Target, 5-carboxymethyl-2-hydroxymuconate delta-isomerase: MPHLVMEYSNSAEDRLNMQGLLEDLHQVAIASGLFSAKDVKSRAVRVHSWLVGKQGNSVDFIHITLELLEGRSPEQKRELSRALMDVLAEQASHIDSLTINVRDMEHESFQKIG

Starting design, a 90-residue minibinder: MSERARRILERYAERAEEIYERFEGDSERLREEQRRADEEALRELAAVGFDVAAEGRELNRLAEEDPEAYREVSPFRSGGRARGFAALAR

The two are predicted to dock like this:
Amino acid sequence: MPHLVMEYSNSAEDRLNMQGLLEDLHQVAIASGLFSAKDVKSRAVRVHSWLVGKQGNSVDFIHITLELLEGRSPEQKRELSRALMDVLAEQASHIDSLTINVRDMEHESFQKIG
Amino acid sequence: MSERARRILERYAERAEEIYERFEGDSERLREEQRRADEEALRELAAVGFDVAAEGRELNRLAEEDPEAYREVSPFRSGGRARGFAALAR
């Protein structure tokens, strides 16, 4: 049910253990207790074309989008995003732009098989 | 990999765990402390001739091409947390 998507500038791949970072973010989501572990799905997406502000593509970024079904409190979402940011801060400390966005999915329109 | 480089990397992994335990919840402080630890480890590894960038590239290649073998690589995982040469290859 929750989807964790890590988008990153492709040049960051030479500076980070990307699979390890994804695995650690995945485990943070599982450890939060907000979801059944089997429902947490995580993926990394290499971005070939990007711009960050006026510095353009001379700097790197990592952006996490976490989508989850509505119903969690603002505090629960804040605590989860903070825990995810701690992982980024530790493992990606030299990446110029680190951001996380938590988005609710509507119960009425959500579909799942498996 | 030399025994000296291995000891530096193991100490780095322990320090990274300590930093995380002490400063989790304060992401800016955590980032600052981790950057300092990274810089120190890079200096020590350079002094013993360890090519961090080359090892980091190999680790990332292994993670993509043979994930099972990647998960068995030691000493670059500590406490179940993934740490690799790539985090130091800057």
């Amino acid at each position: 049910m929750p989807h964790l998507v890590m988008e990153y500038s492709n040049s960051a791949e030479d500076r980070l253990n990307m699979q390890g970072l994804l695995e650690d973010l995945h485990q943070v989501a599982i450890a939060s207790g907000l979801f059944s572990a089997k429902d947490v799905k995580s993926r990394a997406v290499r971005v070939h074309s990007w711009l960050v502000g006026k510095q353009g593509n001379s700097v790197d970024f990592i952006h996490i989008t976490l989508e989850l079904l509505e119903g969690r409190s603002p505090e629960q979402k804040r605590e989860l995003s903070r825990a995810l940011m701690d992982v980024l801060a530790e493992q990606a400390s030299h990446i110029d732009s680190l951001t996380i966005n938590v988005r609710d999915m509507e119960h009425e329109s959500f579909q799942k098989i498996g | 990999m030399s025994e000296r480089a291995r000891r530096i990397l193991e100490r780095y992994a322990e320090r990274a765990e300590e930093i995380y335990e002490r400063f989790e919840g304060d992401s800016e402080r955590l980032r600052e402390e981790q950057r300092r630890a990274d810089e120190e480890a890079l200096r020590e590894l350079a002094a013993v001739g360890f090519d961090v960038a080359a090892e980091g590239r190999e680790l990332n290649r292994l993670a993509e091409e043979d994930p099972e073998a990647y998960r068995e690589v030691s000493p670059f995982r500590s406490g179940g947390r993934a740490r690799g040469f790539a985090a130091l290859a800057r």

The site spans two largely helical stretches of the target: Glu13 to Asp24, with a loop at Leu16 and Asn17, and Arg82 to Gln91, followed by a loop around Ser93. Every structure and outcome here is a computed view of the interface, not an experimental finding. All substitutions are in the binder.

## Round 1

Problem: The binder's loop residue Gly25 hydrogen-bonds through its backbone to target Asp86. What does glutamine in place of Gly25 do?

Solution: It is predicted to be very harmful, leaving no reliable binding arrangement. The loop may need glycine's small size or backbone freedom.

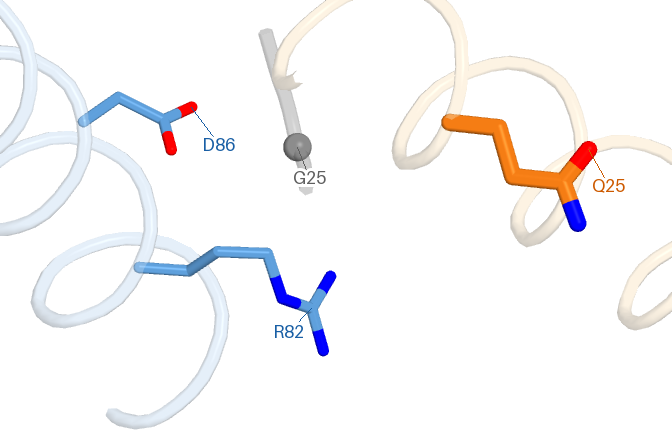
Glutamine in place of Gly25 near target Arg82 and Asp86, with the old residue gray, the new orange and the target's blue. Only one of the repeated predictions is pictured each time, with dashes for its possible hydrogen bonds; some don't hold up in repeat predictions, and the text doesn't count them.

## Round 2

Problem: Ser27, in the binder's second helix, touches target Met85 and hydrogen-bonds to Asp86. How does proline in place of Ser27 fare?

Solution: It is predicted to destabilize the complex severely, and no credible pose emerges. Proline cannot donate a hydrogen bond, which probably costs the link to Asp86.

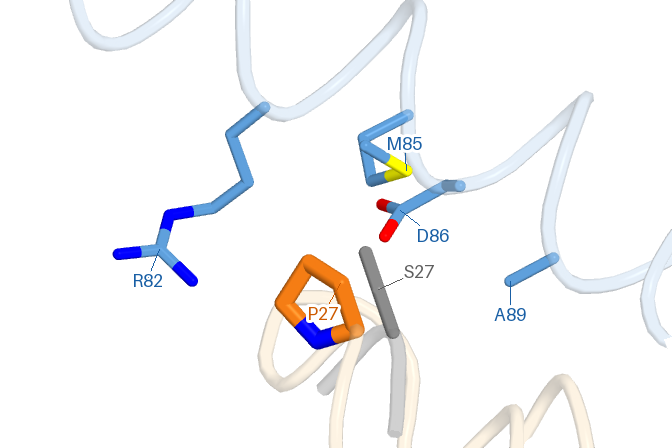
Proline in place of Ser27, with target Met85 and Asp86.

## Round 3

Problem: Binder Glu24, in a loop, grazes target Asp86. Second-helix Arg31 touches target Ala89 and Ser93 and hydrogen-bonds to the backbone of Ser93 and Ile95. What follows from phenylalanine in place of Glu24 and isoleucine in place of Arg31?

Solution: The pair is predicted to be highly damaging, with no dependable pose. Losing arginine's hydrogen bonds is a plausible cause, though neither substitution is tested alone.

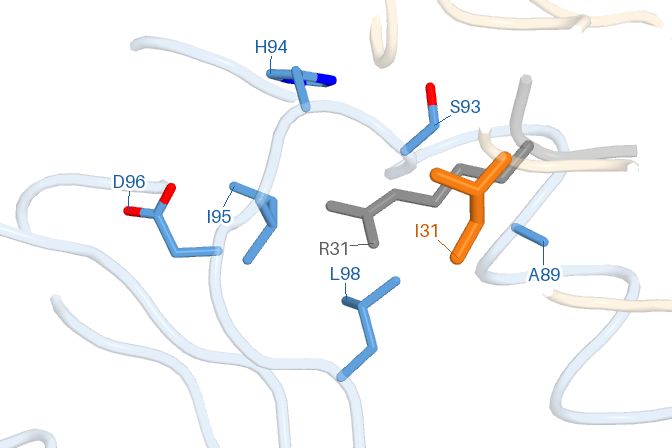
Isoleucine in place of Arg31, with target Ala89, Ser93 and Ile95.

## Round 4

Problem: Tyr20, in the binder's first helix, rests against target Asp86 and Glu90. What about phenylalanine in place of Tyr20?

Solution: This is predicted to be helpful and gives the best design so far. The ring keeps both contacts, although elsewhere some with target Asn17 and His94 disappear. The hydroxyl seems dispensable, but the contacts do not explain the gain.

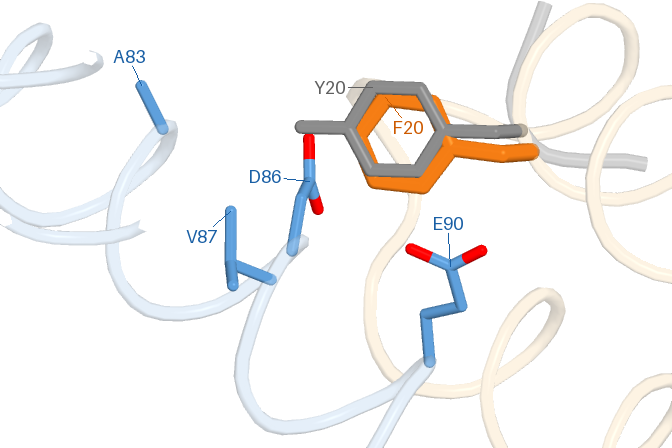
Phenylalanine in place of Tyr20, with target Asp86 and Glu90.

## Round 5

Problem: The binder's loop residue Gly80 only brushes target Asp24. What does valine in place of Gly80 do?

Solution: It is predicted to be harmless but no improvement, so glycine stays. The pose shifts and valine meets target Glu90, while binder Arg81 loses its contact with Asp24 and its salt bridge to Glu90. These changes may cancel.

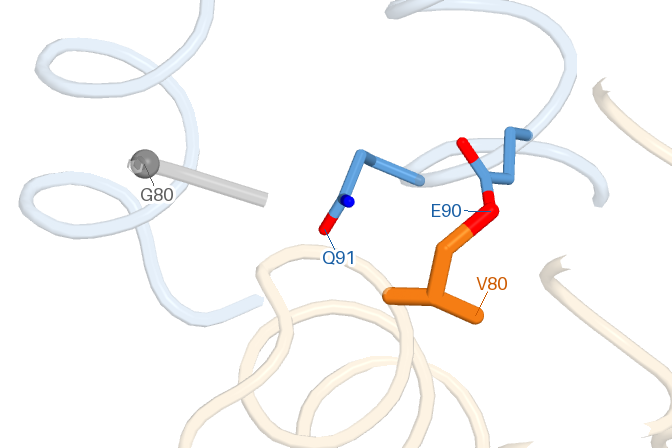
Valine in place of Gly80, with target Glu90 and Gln91.

## Round 6

Problem: Binder loop residues Glu24 and Gly84 barely reach target Asp86 and Gln91, respectively. How do lysine in place of Glu24 and serine in place of Gly84 fare?

Solution: They are predicted to be tolerated, without gain, and are not kept. Lysine remains peripheral, and serine hydrogen-bonds to the backbone of target Asn17. Binder Arg90 now lies near the like-charged target Arg15, perhaps offsetting that bond.

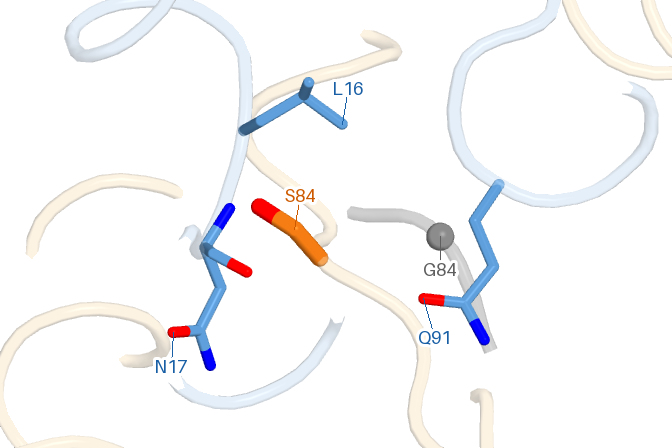
Serine in place of Gly84, with target Leu16, Asn17 and Gln91.

## Round 7

Problem: Asn60, in the binder's third helix, hydrogen-bonds to the backbone of target Glu13, Leu16 and Met18. What happens with alanine in place of Asn60?

Solution: The substitution is predicted to be very damaging, and the binder finds no convincing pose. A methyl group cannot replace the amide's hydrogen bonds, which likely anchor this side of the interface.

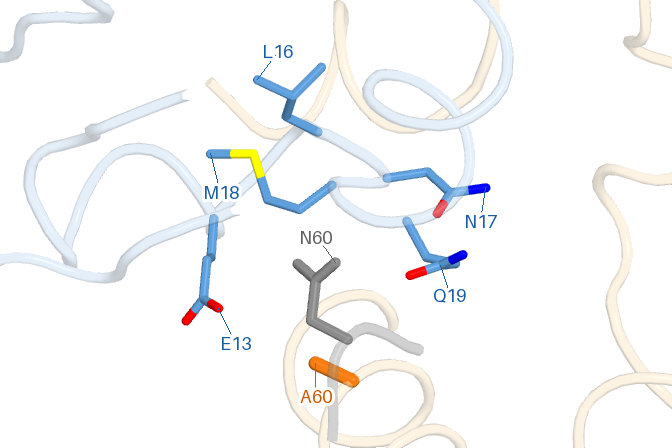
Alanine in place of Asn60, with target Glu13, Leu16 and Met18.

## Round 8

Problem: Second-helix Leu30 touches target Ala89 and Glu90. Third-helix Glu64 forms a salt bridge with target Arg46 but lies near the like-charged Glu13. What comes of isoleucine in place of Leu30 and aspartate in place of Glu64?

Solution: Together they are predicted to be neutral and are dropped. In a shifted pose, isoleucine adds contact with target Asp86, while aspartate loses both the bridge and the repulsion. Binder Asn60 and Tyr70 give up some hydrogen bonds, so gains and losses may balance.

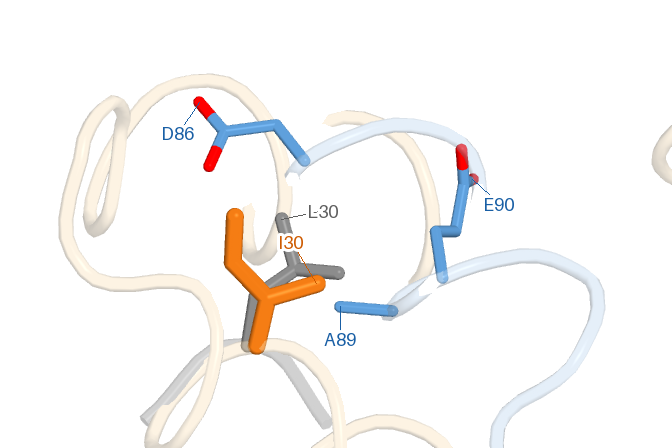
Isoleucine in place of Leu30, with target Asp86, Ala89 and Glu90.

## Round 9

Problem: Binder Phe20 lies against target Asp86 and Glu90. What does asparagine in place of Phe20 do?

Solution: It is predicted to destabilize the complex, and the pose becomes uncertain. A small polar side chain probably cannot fill the space that either aromatic ring occupies.

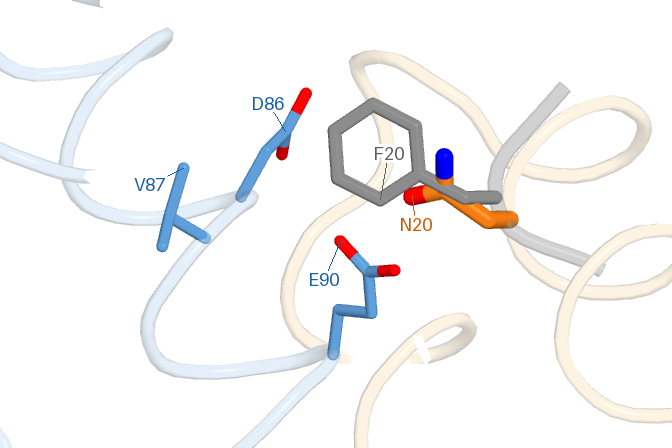
Asparagine in place of Phe20, with target Asp86 and Glu90.

## Round 10

Problem: Gly56, in the binder's third helix, hardly touches target Glu13, Asp14 and Leu16. How does tryptophan in place of Gly56 fare?

Solution: It is predicted to stabilize the complex and joins Phe20 in the best design so far. Tryptophan covers target Asp14 through Asn17 and hydrogen-bonds to the backbone of Arg15. Filling this open space apparently outweighs the contacts lost with target Glu90 and Ser93.

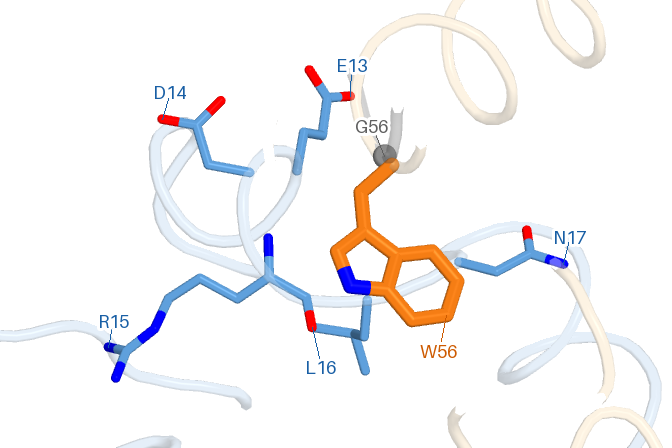
Tryptophan in place of Gly56, with target Asp14, Arg15, Leu16 and Asn17.

## Round 11

Problem: Gln34, in the binder's second helix, contacts target Glu90 and Ser93. What about methionine in place of Gln34?

Solution: The exchange is predicted to be tolerated, with no advantage, and glutamine stays. Methionine keeps the Glu90 contact, while binder Arg35 picks up Ser93. The amide appears unnecessary here.

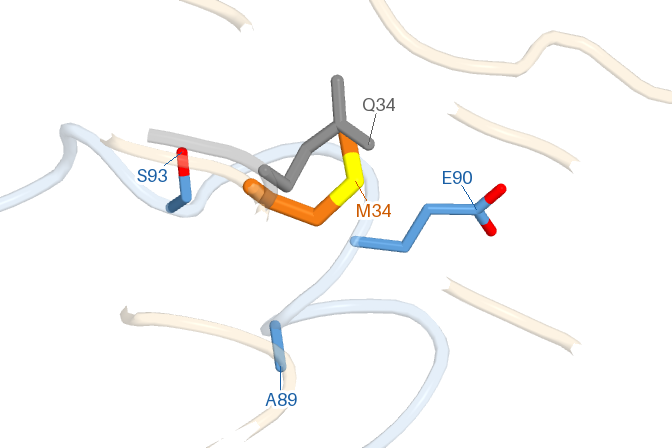
Methionine in place of Gln34, with target Glu90 and Ser93.

## Round 12

Problem: Binder Gly25 still makes its backbone hydrogen bond to target Asp86. What does aspartate in place of Gly25 do?

Solution: It is predicted to be harmful. The bond survives and aspartate touches target Arg82, but its charge sits close to Asp86. Repulsion may contribute, though uncharged glutamine also fares badly, suggesting that losing glycine is the main cost.

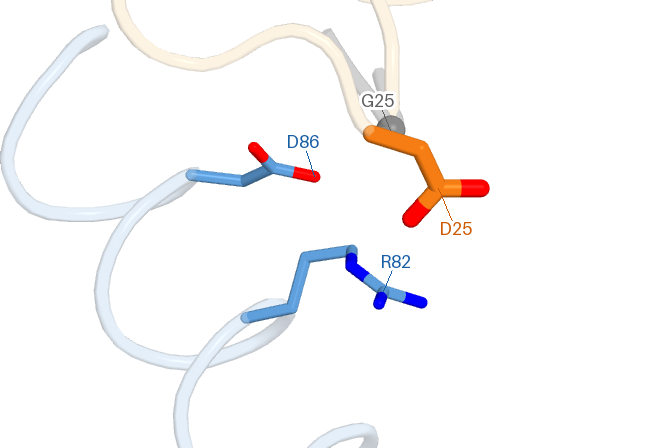
Aspartate in place of Gly25, with target Arg82 and Asp86.

## Round 13

Problem: First-helix Glu17 has no stable contact with the target, while binder Glu64 pairs with target Arg46 near Glu13. What follows from isoleucine in place of Glu17 and lysine in place of Glu64?

Solution: The combination is predicted to destabilize the complex greatly, with no trustworthy pose. Lysine might repel Arg46, or isoleucine might disturb the binder's own fold; the effects cannot be separated.

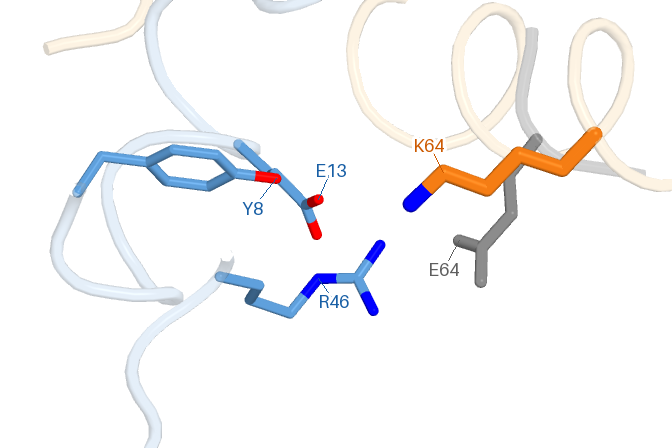
Lysine in place of Glu64, with target Glu13 and Arg46.

## Round 14

Problem: Second-helix Arg35 now only skims target Ser93 and His94, and the binder's loop residue Ser74 hydrogen-bonds to target Glu23. How do tyrosine in place of Arg35 and lysine in place of Ser74 fare?

Solution: The pair is predicted to be advantageous, and both enter the best design so far. Tyrosine settles against Ser93 and His94, lysine makes no lasting contact, and binder Tyr70 gains packing against target Asn17. The new ring may suit the target's loop, but neither substitution can take the credit alone.

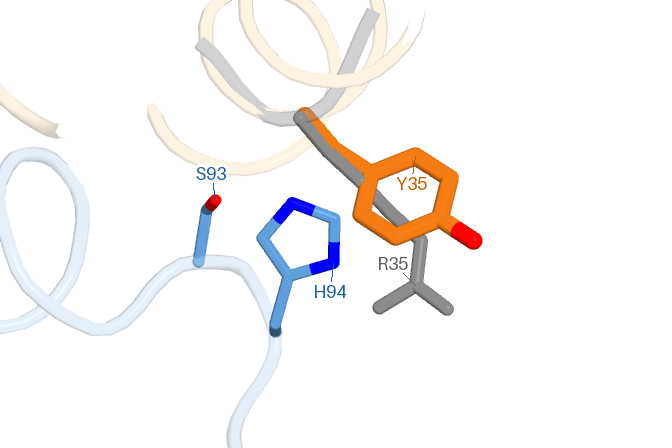
Tyrosine in place of Arg35, with target Ser93 and His94.

## Round 15

Problem: Binder Leu30 now sits against target Asp86 and Ala89. What does methionine in place of Leu30 do?

Solution: It is predicted to be harmless without helping, so leucine remains. Methionine keeps both contacts, and binder Ser27 adds a hydrogen bond to the backbone of Asp86. The position seems to accept various medium-sized hydrophobic side chains.

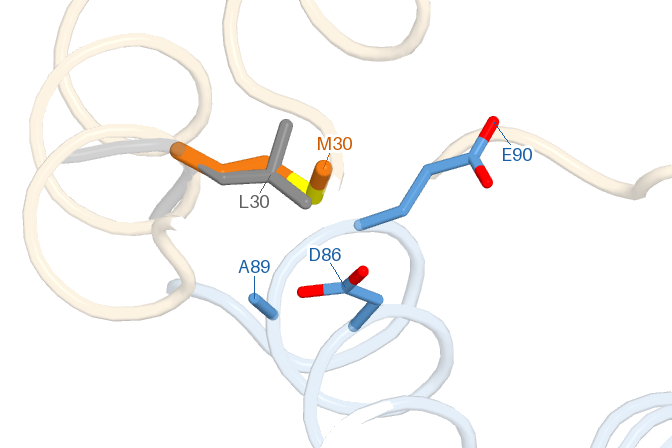
Methionine in place of Leu30, with target Asp86 and Ala89.

## Round 16

Problem: Tyr70, in the binder's fourth helix, touches target Asn17 and Gln19 and hydrogen-bonds to Asn17 and the backbone of Gly20. What happens with glutamate in place of Tyr70?

Solution: This is predicted to be severely harmful, and no reliable pose remains. Glutamate probably cannot reproduce the ring's packing or the hydroxyl's bonding, and it brings negative charge toward target Glu23.

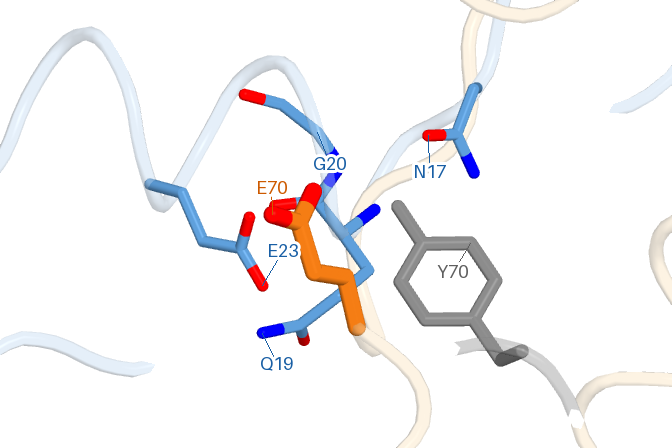
Glutamate in place of Tyr70, with target Asn17, Gln19, Gly20 and Glu23.

## Round 17

Problem: Binder Trp56 covers target Asp14 through Asn17, and binder Asn60 hydrogen-bonds to Asn17 and the nearby target backbone. What comes of valine in place of Trp56 and methionine in place of Asn60?

Solution: Together they are predicted to be highly damaging, leaving the pose unresolved. Both the broad ring and the amide are gone. Given the result with alanine at position 60, losing the amide could be enough.

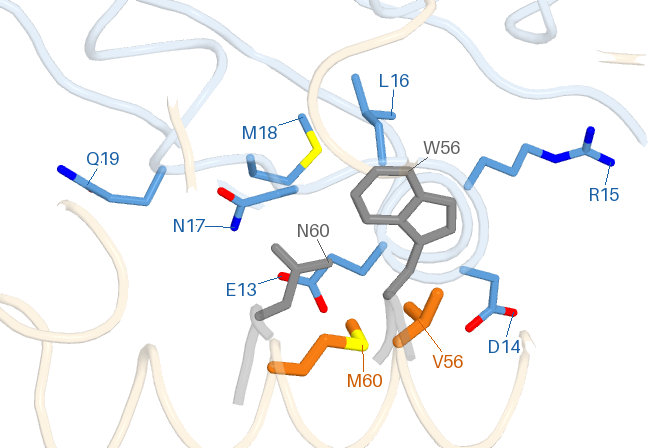
Valine in place of Trp56 and methionine in place of Asn60, with target Glu13 through Gln19.

## Round 18

Problem: Binder Gly25 meets target Asp86 through a backbone hydrogen bond. How does valine in place of Gly25 fare?

Solution: It is predicted to destabilize the complex. Valine keeps the bond and touches target Arg82, while binder Gln34 loses contact with Ser93. With polar, charged and hydrophobic replacements all unfavorable, the loop probably depends on glycine's size or flexibility.

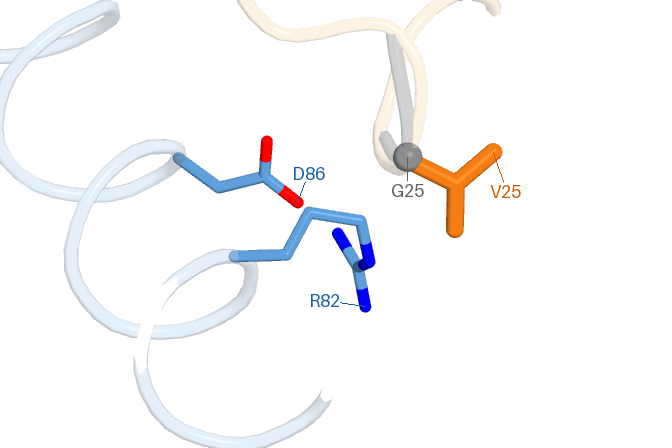
Valine in place of Gly25, with target Arg82 and Asp86.

## What the target wants

The best design overall comes from round 14. It carries Phe20, Tyr35, Trp56 and Lys74, and is predicted to bind far better than the start, with a confidently modelled interface.

Final design: MSERARRILERYAERAEEIFERFEGDSERLREEQYRADEEALRELAAVGFDVAAEWRELNRLAEEDPEAYREVKPFRSGGRARGFAALAR

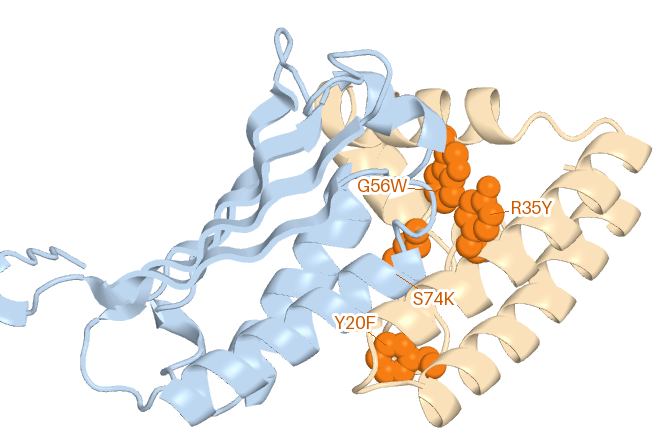
The final complex, with the target pale blue, the binder pale orange and the side chains that differ from the start as orange spheres.

Along target Met85 to His94, the predictions favor a binder with phenylalanine at 20, glycine at 25, a hydrogen-bonding serine at 27 and a medium-sized hydrophobic residue at 30. Arg31, which bonds to the target's backbone, and Tyr35, which lies against His94, also look suitable, though both are tested only in paired substitutions.

Around target Glu13 to Gly20, they favor tryptophan at binder position 56 to cover the loop, asparagine at 60 to bond to its backbone, and tyrosine at 70 for both packing and hydrogen bonding. Binder positions 34, 80 and 84 appear more forgiving.

The predictions argue against replacing the binder's Gly25, or introducing proline at 27, a small polar residue at 20, a nonpolar one at 60 or glutamate at 70. Less certainly, they discourage a positive charge at 64, near target Arg46.